User: A phenylalanine on a loop, beside a run of nonpolar strand residues, marks this site on a TfoX/Sxy family protein from Pseudomonadota. How does a minibinder meet it?

The target sequence: MSVSREFLDWVLELLAPLGAVAARRMFGGYGLFLDGLMFAIVVDDVVWFKTDSQNRERFVSIGEPPFTYQRNGKPAQLNFYRAPDEAFDAPHTLKPWARSAFEAALRASRAKSAPRPRKAVD

The starting binder: QEEEDRFAFMALYDKYLDKIAENGVEGEFILTFEEFVDLMRSGKVGSVPSREKRFLLELYREYLQ

Backbone model:
């Protein structure tokens, strides 16, 4: 818990240019939120960024794996990919990875379940 | 085993948050992760407000699988 807190604080500081990122506890890990959307999780001092079909290739092309776990004796995975170690060199190297994850979360929040409110005509 | 359930709940909670963000539910009425887990474990999904009830029932069925 306390080591995870130090790691978490470091990650949040690096993410500051993205916006007002908030961390919320999820058992032994954290969810990272921007504008009410969860775009990352932190588990065992590893950051995993939310992905969809549009940003997954960025991770796959450099060999980063998805988060995998066992469910009922079978492998399962989350829609989150490991953040590359190189991304944490500086806030400016981390930001594009984090932004792509936030955009995936935004796309997920807009998908298929509810119609978008139409904008009023000016 | 309990760790396996943890990550399954994280997957379900992610889907819950996506749905809630879509529907414009007020932030103070969004379930925390722990409240969501308690709801899934108890199965009392049928007693939640109707706005999100159908989707929560879908997640509950997914949890049972």
């Amino acid at each position: 818990m306390s080591v995870s807190r130090e790691f978490l604080d470091w990650v949040l500081e690096l993410l500051a240019p993205l916006g007002a990122v908030a961390a919320r506890r999820m058992f032994g890990g954290y969810g990272l939120f921007l504008d009410g959307l969860m775009f990352a999780i932190v588990v065992d001092d590893v950051v995993w960024f939310k992905t969809d079909s549009q940003n997954r290739e960025r991770f796959v092309s450099i060999g980063e794996p998805p988060f995998t776990y066992q469910r009922n004796g079978k492998p399962a995975q989350l829609n989150f990919y490991r953040a590359p170690d190189e991304a944490f060199d500086a806030p400016h190297t981390l930001k594009p990875w984090a932004r792509s994850a936030f955009e995936a979360a935004l796309r997920a929040s807009r998908a298929k379940s509810a119609p978008r409110p139409r904008k009023a005509v000016d | 085993q309990e760790e396996e359930d943890r990550f399954a709940f994280m997957a379900l909670y992610d889907k819950y948050l996506d749905k809630i963000a879509e529907n414009g539910v007020e932030g103070e009425f969004i379930l925390t992760f722990e409240e969501f887990v308690d709801l899934m474990r108890s199965g009392k999904v049928g007693s939640v407000p109707s706005r999100e009830k159908r989707f929560l029932l879908e997640l509950y069925r997914e949890y049972l699988q």

Reply: All structures and outcomes here are computed predictions, with no measured affinity behind them. That phenylalanine, target F27, touches binder R6 and F9 on helix 1 and binder F33 and V37 on helix 2. Helix 1 also lays F7, M10 and L17 against nonpolar target residues, while its D14 and D18 form salt bridges with target K50. Each variant is compared with the parent sequence, meaning the best design so far.

User: What does K19H do in helix 1?

Reply: Predicted binding is greatly reduced. Binder K19 only grazes target S113, yet with histidine there the binder has no reliable placement. So faint a contact does not explain the loss.

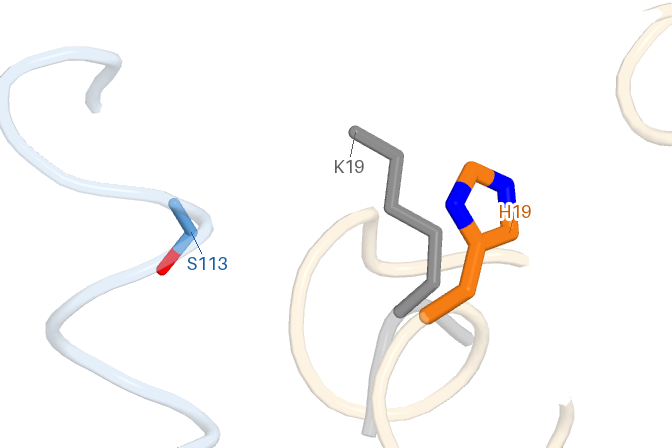
K19H near target S113, with the old side chain gray, the new one orange and target residues blue. Each close-up shows one of several predicted models, with close polar atoms joined by dashes; a bond that most other predictions lack is treated as absent in the text.

User: And E22Q, further along that helix?

Reply: It greatly improves predicted binding and gives the new parent sequence. The glutamate rests on target A111 and hydrogen-bonds to the S113 backbone. Glutamine keeps the A111 contact, lies against S109, hydrogen-bonds to S113 and the A108 backbone, and adds a backbone-to-backbone bond with S109. Its amide can donate hydrogen bonds as well as accept them, which probably suits the carbonyls at the end of this target helix.

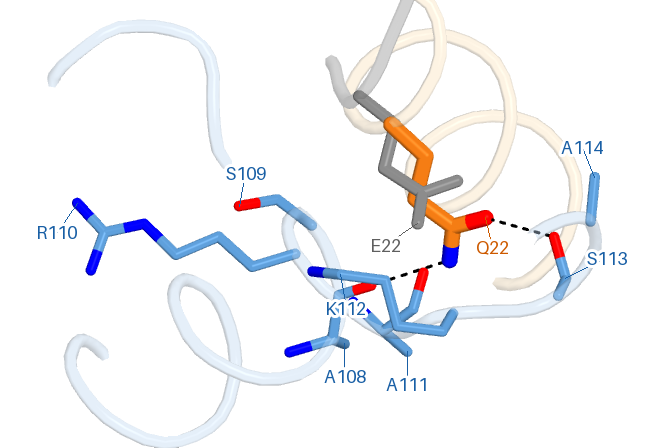
E22Q beside target residues A108 through A114.

User: What about A11F/A21T/Q22T?

Reply: Predicted binding is sharply reduced. In the parent sequence, A11 brushes target Y69 and L78, A21 sits on target S109, and Q22 makes its hydrogen bonds. The variant has no dependable pose. Crowding, or two beta-branched threonines straining helix 1, could be responsible.

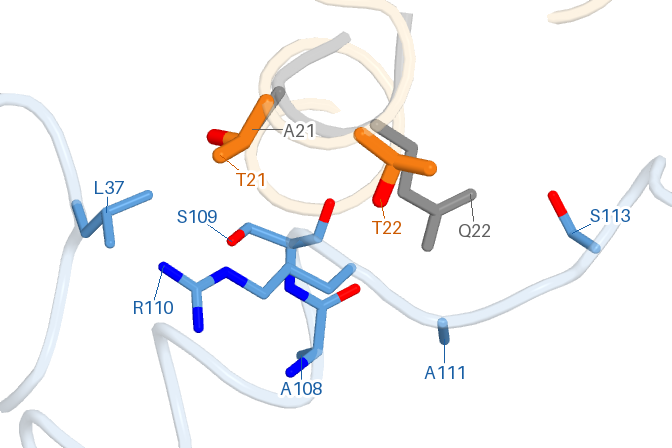
Q22T and A21T near target L37, A108 and S109, with the variant laid onto the parent's pose.

User: How does M10F/Q22E/V25A fare?

Reply: This variant has reduced predicted binding. Binder F10 keeps methionine's contact with target M26 and adds I41 and L78, while loop position 25 makes no lasting contact. Binder E22 shifts to target K112 and S113, giving up the bonds to A108 and S109. Reversing the earlier gain is the likely cost, so the value of F10 stays open.

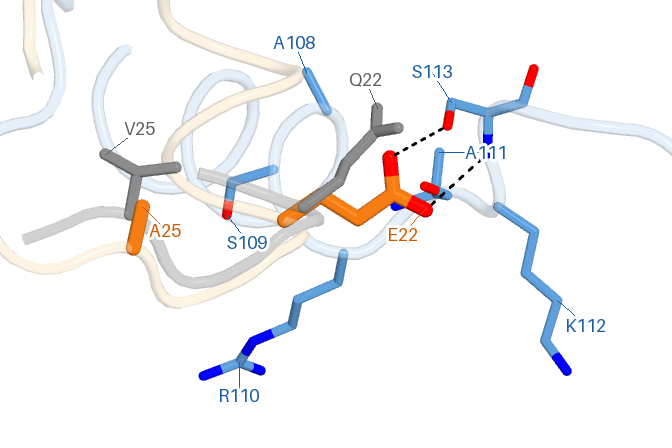
Q22E and V25A, with target residues A108 through S113.

User: What happens with R6M/A21L?

Reply: Predicted binding is greatly reduced. Binder R6 lies against target F27 and G28, and binder A21 against target S109, but the variant cannot be placed with confidence. Leucine may be too large for alanine's spot, though the two mutations cannot be separated.

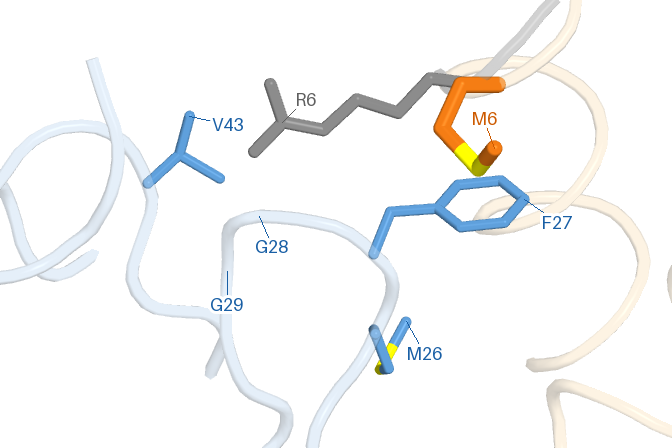
R6M near target M26, F27 and G28, with the variant overlaid on the parent's pose.

User: And F7L alone?

Reply: That one mutation greatly reduces predicted binding. Binder F7 nestles among target V43, F67 and Y69, and with leucine no convincing complex forms. Leucine is also nonpolar, so this partly aromatic patch probably needs the ring's reach and flat face.

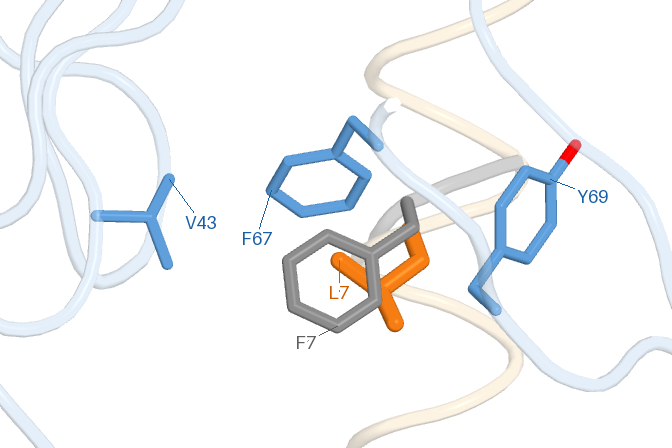
F7L among target V43, F67 and Y69.

User: What comes of R6E/F7E/D14A?

Reply: Predicted binding is again much reduced, with no trustworthy pose. Besides replacing R6, the variant puts a charge where F7 meets a nonpolar patch and removes D14, which touches target M38 and F80 and pairs with K50. Given F7L, losing the ring could be enough.

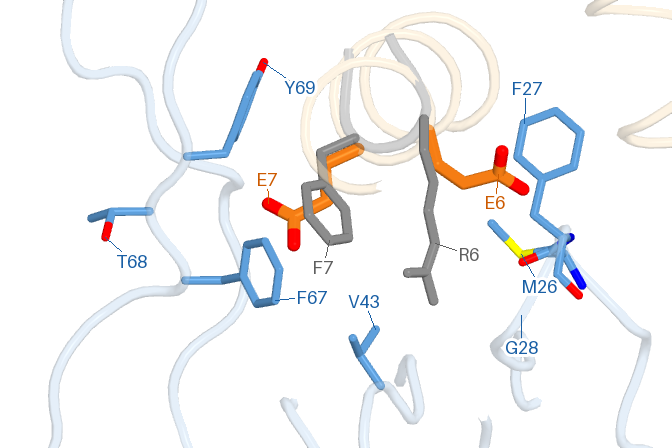
R6E and F7E near target F27, V43, F67 and Y69, with the variant set onto the parent's pose.

User: How about E4D/D14A/Q22R?

Reply: Together they strongly reduce predicted binding. Binder D4 still touches target Q70, but A14 loses target K50 and F80 and hardly reaches M38. Binder R22 spreads over target S109 and A111 through S113, trading glutamine's hydrogen bonds for one to the K112 backbone. Both the gap at 14 and that trade plausibly contribute.

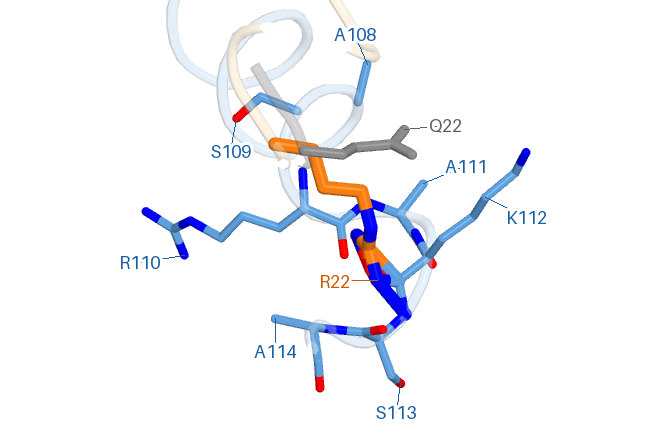
Q22R beside target residues A108 through A114.

User: What does D18E do?

Reply: Predicted binding is greatly reduced. Either acid pairs with target K50 and touches A108. Elsewhere, binder L17 loses target M38, while binder R6 gains a hydrogen bond to the target F27 backbone. The extra methylene may nudge helix 1 out of position, though the contacts hardly explain so large a drop.

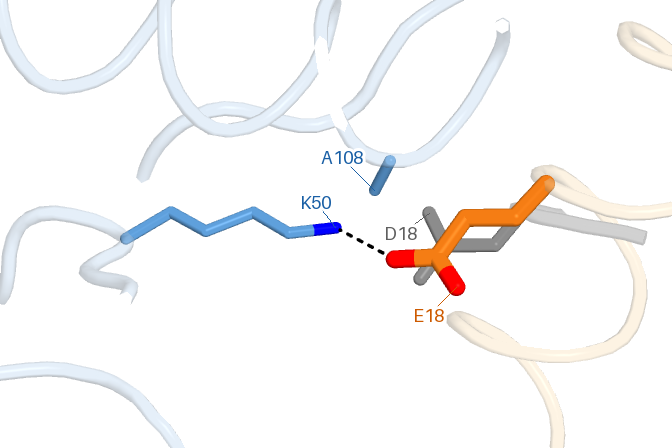
D18E with target K50 and A108.

User: And A8V/A11Y/F33I?

Reply: These leave predicted binding much reduced. Binder V8 keeps target R71 but loses Y69, and Y11 settles on target L78, which alanine only skims. On helix 2, I33 touches target M26 and F27 as the phenylalanine does. New contacts appear elsewhere, including binder Y13 on target M26, so a wider footprint need not mean a better fit. No single cause stands out.

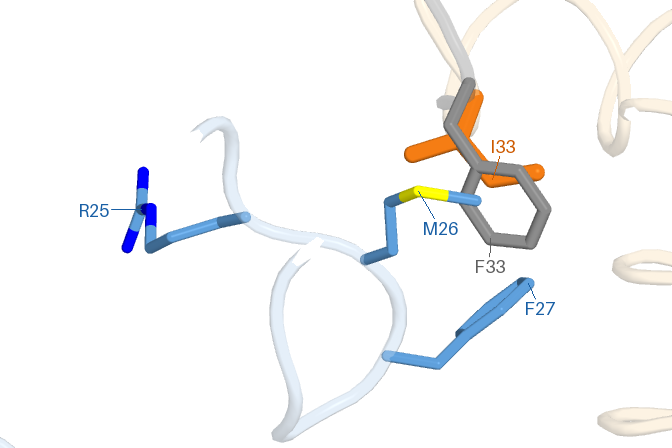
Binder F33I beside target R25, M26 and F27.

User: What about E4S/D14E/F33L?

Reply: Predicted binding is heavily reduced, and the binder's placement becomes uncertain. The mutations disturb three areas at once: E4 on target Q70, D14 on target M38, F80 and K50, and binder F33 on target M26 and F27. Any of them could matter.

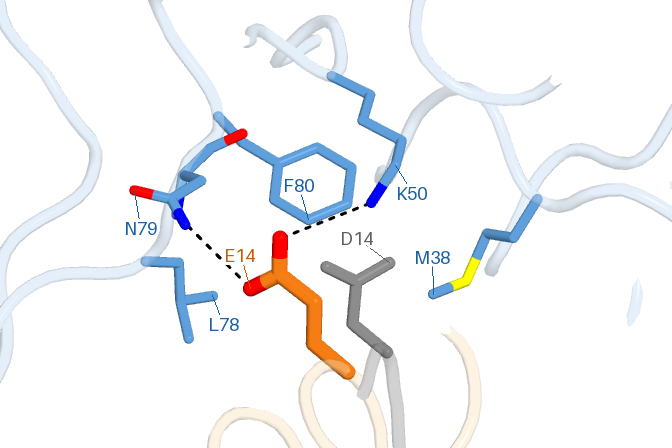
D14E near target M38, K50, L78 and F80.

User: How does R6Q/D14I/G27S turn out?

Reply: Predicted binding is improved, and all three mutations enter the parent sequence. Binder I14 gives up the salt bridge but adds target L78 to M38 and F80, while D18 still pairs with target K50. Binder Q6 keeps target F27 and exchanges G28 for M1, which binder E3 and F7 now also reach. Binder loop position 27 has no steady contact either way. A nonpolar side chain in nonpolar surroundings at 14 is a plausible reason, but it is not isolated.

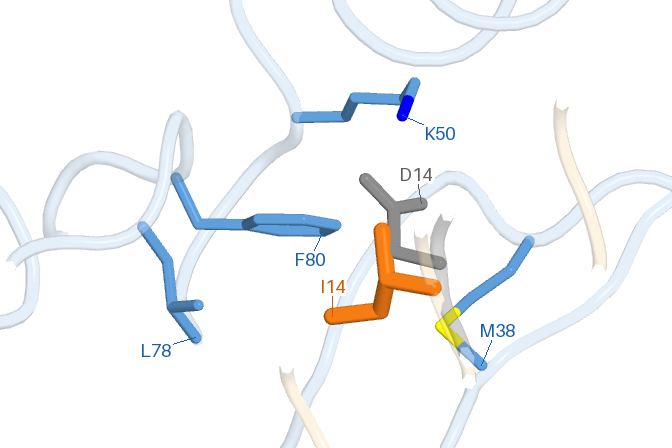
D14I among target M38, K50, L78 and F80.

User: And F9V/I20A?

Reply: This pair improves predicted binding and is carried forward. Binder V9 still touches target F27, and position 20 has no regular partner before or after. Binder M10 gains target F27, E3 gains packing against target M1, and E4 bonds to the target Q70 backbone, while V37 leaves target F27. Smaller side chains may let helix 1 settle differently.

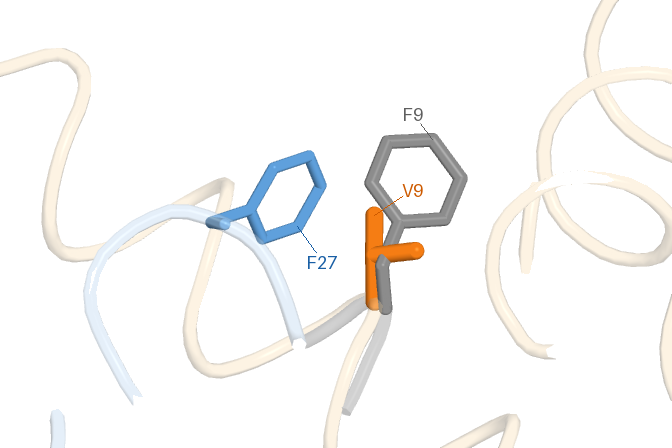
F9V against target F27.

User: What does E3R do at the start of helix 1?

Reply: Predicted binding is essentially unchanged, so the parent sequence keeps E3. Glutamate touches target M1 and bonds to its backbone, but sits near the like charge of D44. Arginine swaps those contacts for a salt bridge with D44, apparently an even trade.

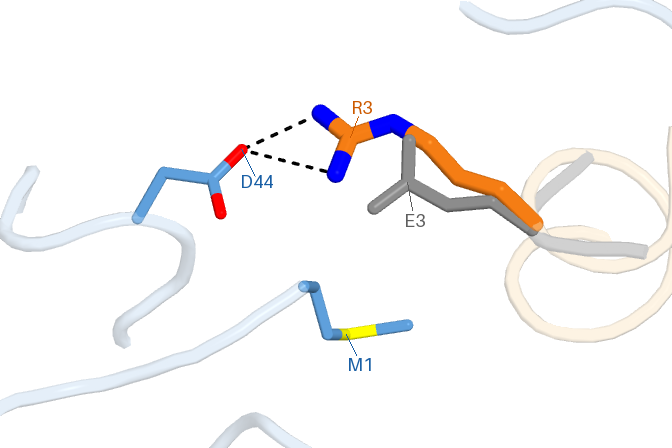
E3R with target M1 and D44.

User: What about I14W/A21Q?

Reply: Predicted binding is greatly reduced, and no reliable pose emerges. Tryptophan may overfill the space I14 occupies against target M38, L78 and F80. However, glutamine also replaces the small A21 on target S109, so the cause is ambiguous.

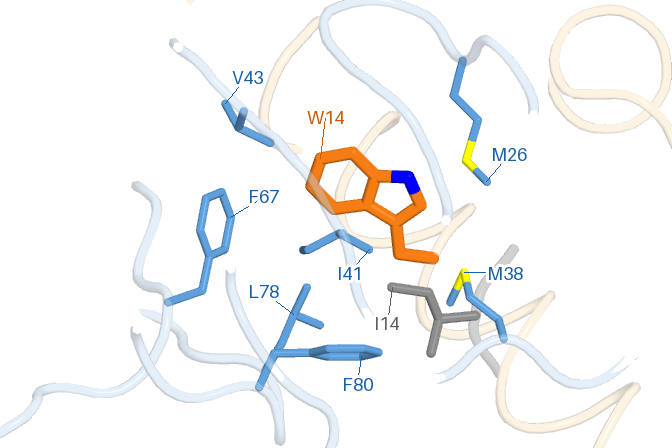
I14W near target M26, M38, I41, L78 and F80.

User: And L39S, in helix 2?

Reply: It reduces predicted binding. Neither residue steadily touches the target, yet binder E3 loses its packing with target M1 and E4 its bond to Q70, while binder A8 and Y63 pick up target R71. Leucine may support the binder's own fold, making the effect indirect.

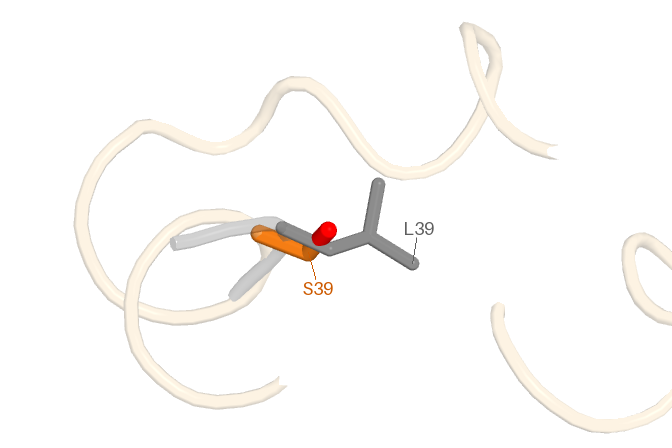
L39S, with no target residue close enough to be drawn.

User: How does E3R/V25I/I30T compare?

Reply: Predicted binding is about unchanged, and the parent sequence stays. Binder R3 again trades target M1 for the D44 salt bridge, while loop positions 25 and 30 remain without steady contacts. Binder S27 gains target G36 and V37 regains target F27, to no evident benefit.

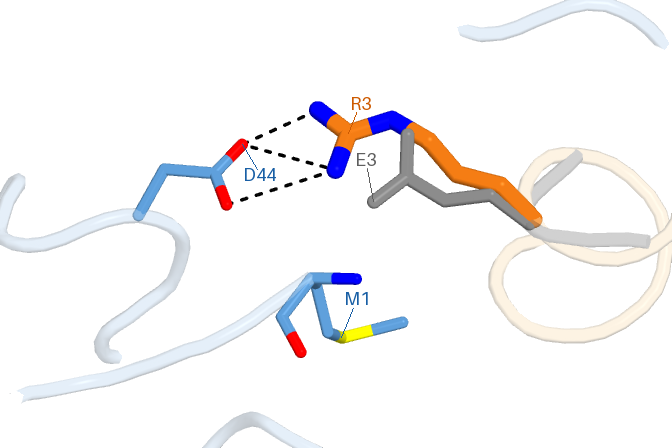
E3R beside target M1 and D44.

User: What happens with A21Q/E62N?

Reply: Predicted binding is sharply reduced. Binder Q21 keeps target S109, adds L37 and bonds to the G36 backbone. On helix 3, N62 loses the salt bridge and backbone hydrogen bond that E62 makes with target R71, and binder Y13 comes off target M26. Either the lost anchor or the bulk at 21 could be responsible.

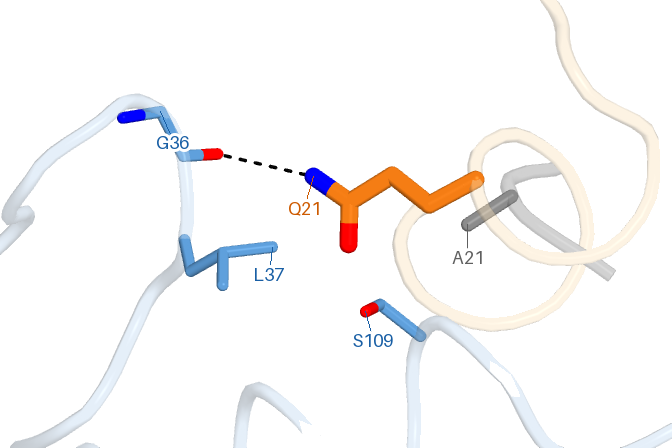
A21Q with target G36, L37 and S109.

User: Which design is best overall?

Reply: It carries R6Q/F9V/D14I/I20A/E22Q/G27S, with a confidently modelled interface and greatly improved predicted binding over the start.

Its sequence: QEEEDQFAVMALYIKYLDKAAQNGVESEFILTFEEFVDLMRSGKVGSVPSREKRFLLELYREYLQ

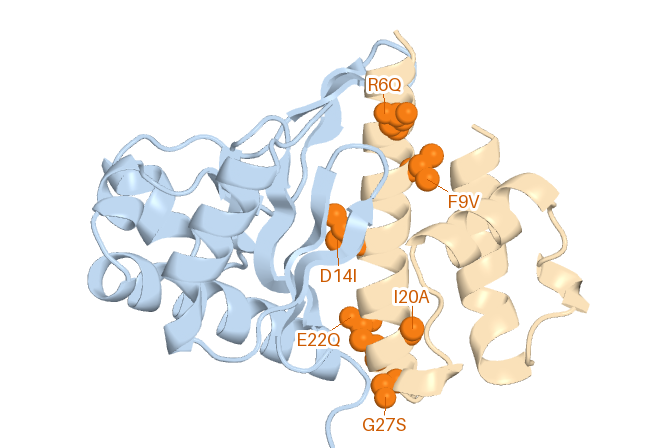
The whole final complex, with the target pale blue, the binder pale orange and side chains that differ from the start as orange spheres.

User: What does this target want from a binder?

Reply: The predictions favor a helix with a nonpolar face and polar anchors. Binder position 7 calls for an aromatic ring against target V43, F67 and Y69. Binder Q6, V9, M10, Y13 and F33 surround target M26 and F27. A medium nonpolar residue at 14 appears to suit target M38, L78 and F80, with binder L17 alongside on target F33 and M38.

Among the anchors, single mutations support a short acid at 18 for target K50 and glutamine at 22 for the target A108 backbone. The best design also holds target R71 through binder E62, while position 3 accepts either glutamate or arginine.

The predictions argue against removing the ring at 7, lengthening the acid at 18, and assuming that peripheral binder residues such as K19 and L39 are free to change. Enlarging binder A21 or replacing binder F33 also looks risky, although that evidence comes only from combined mutations.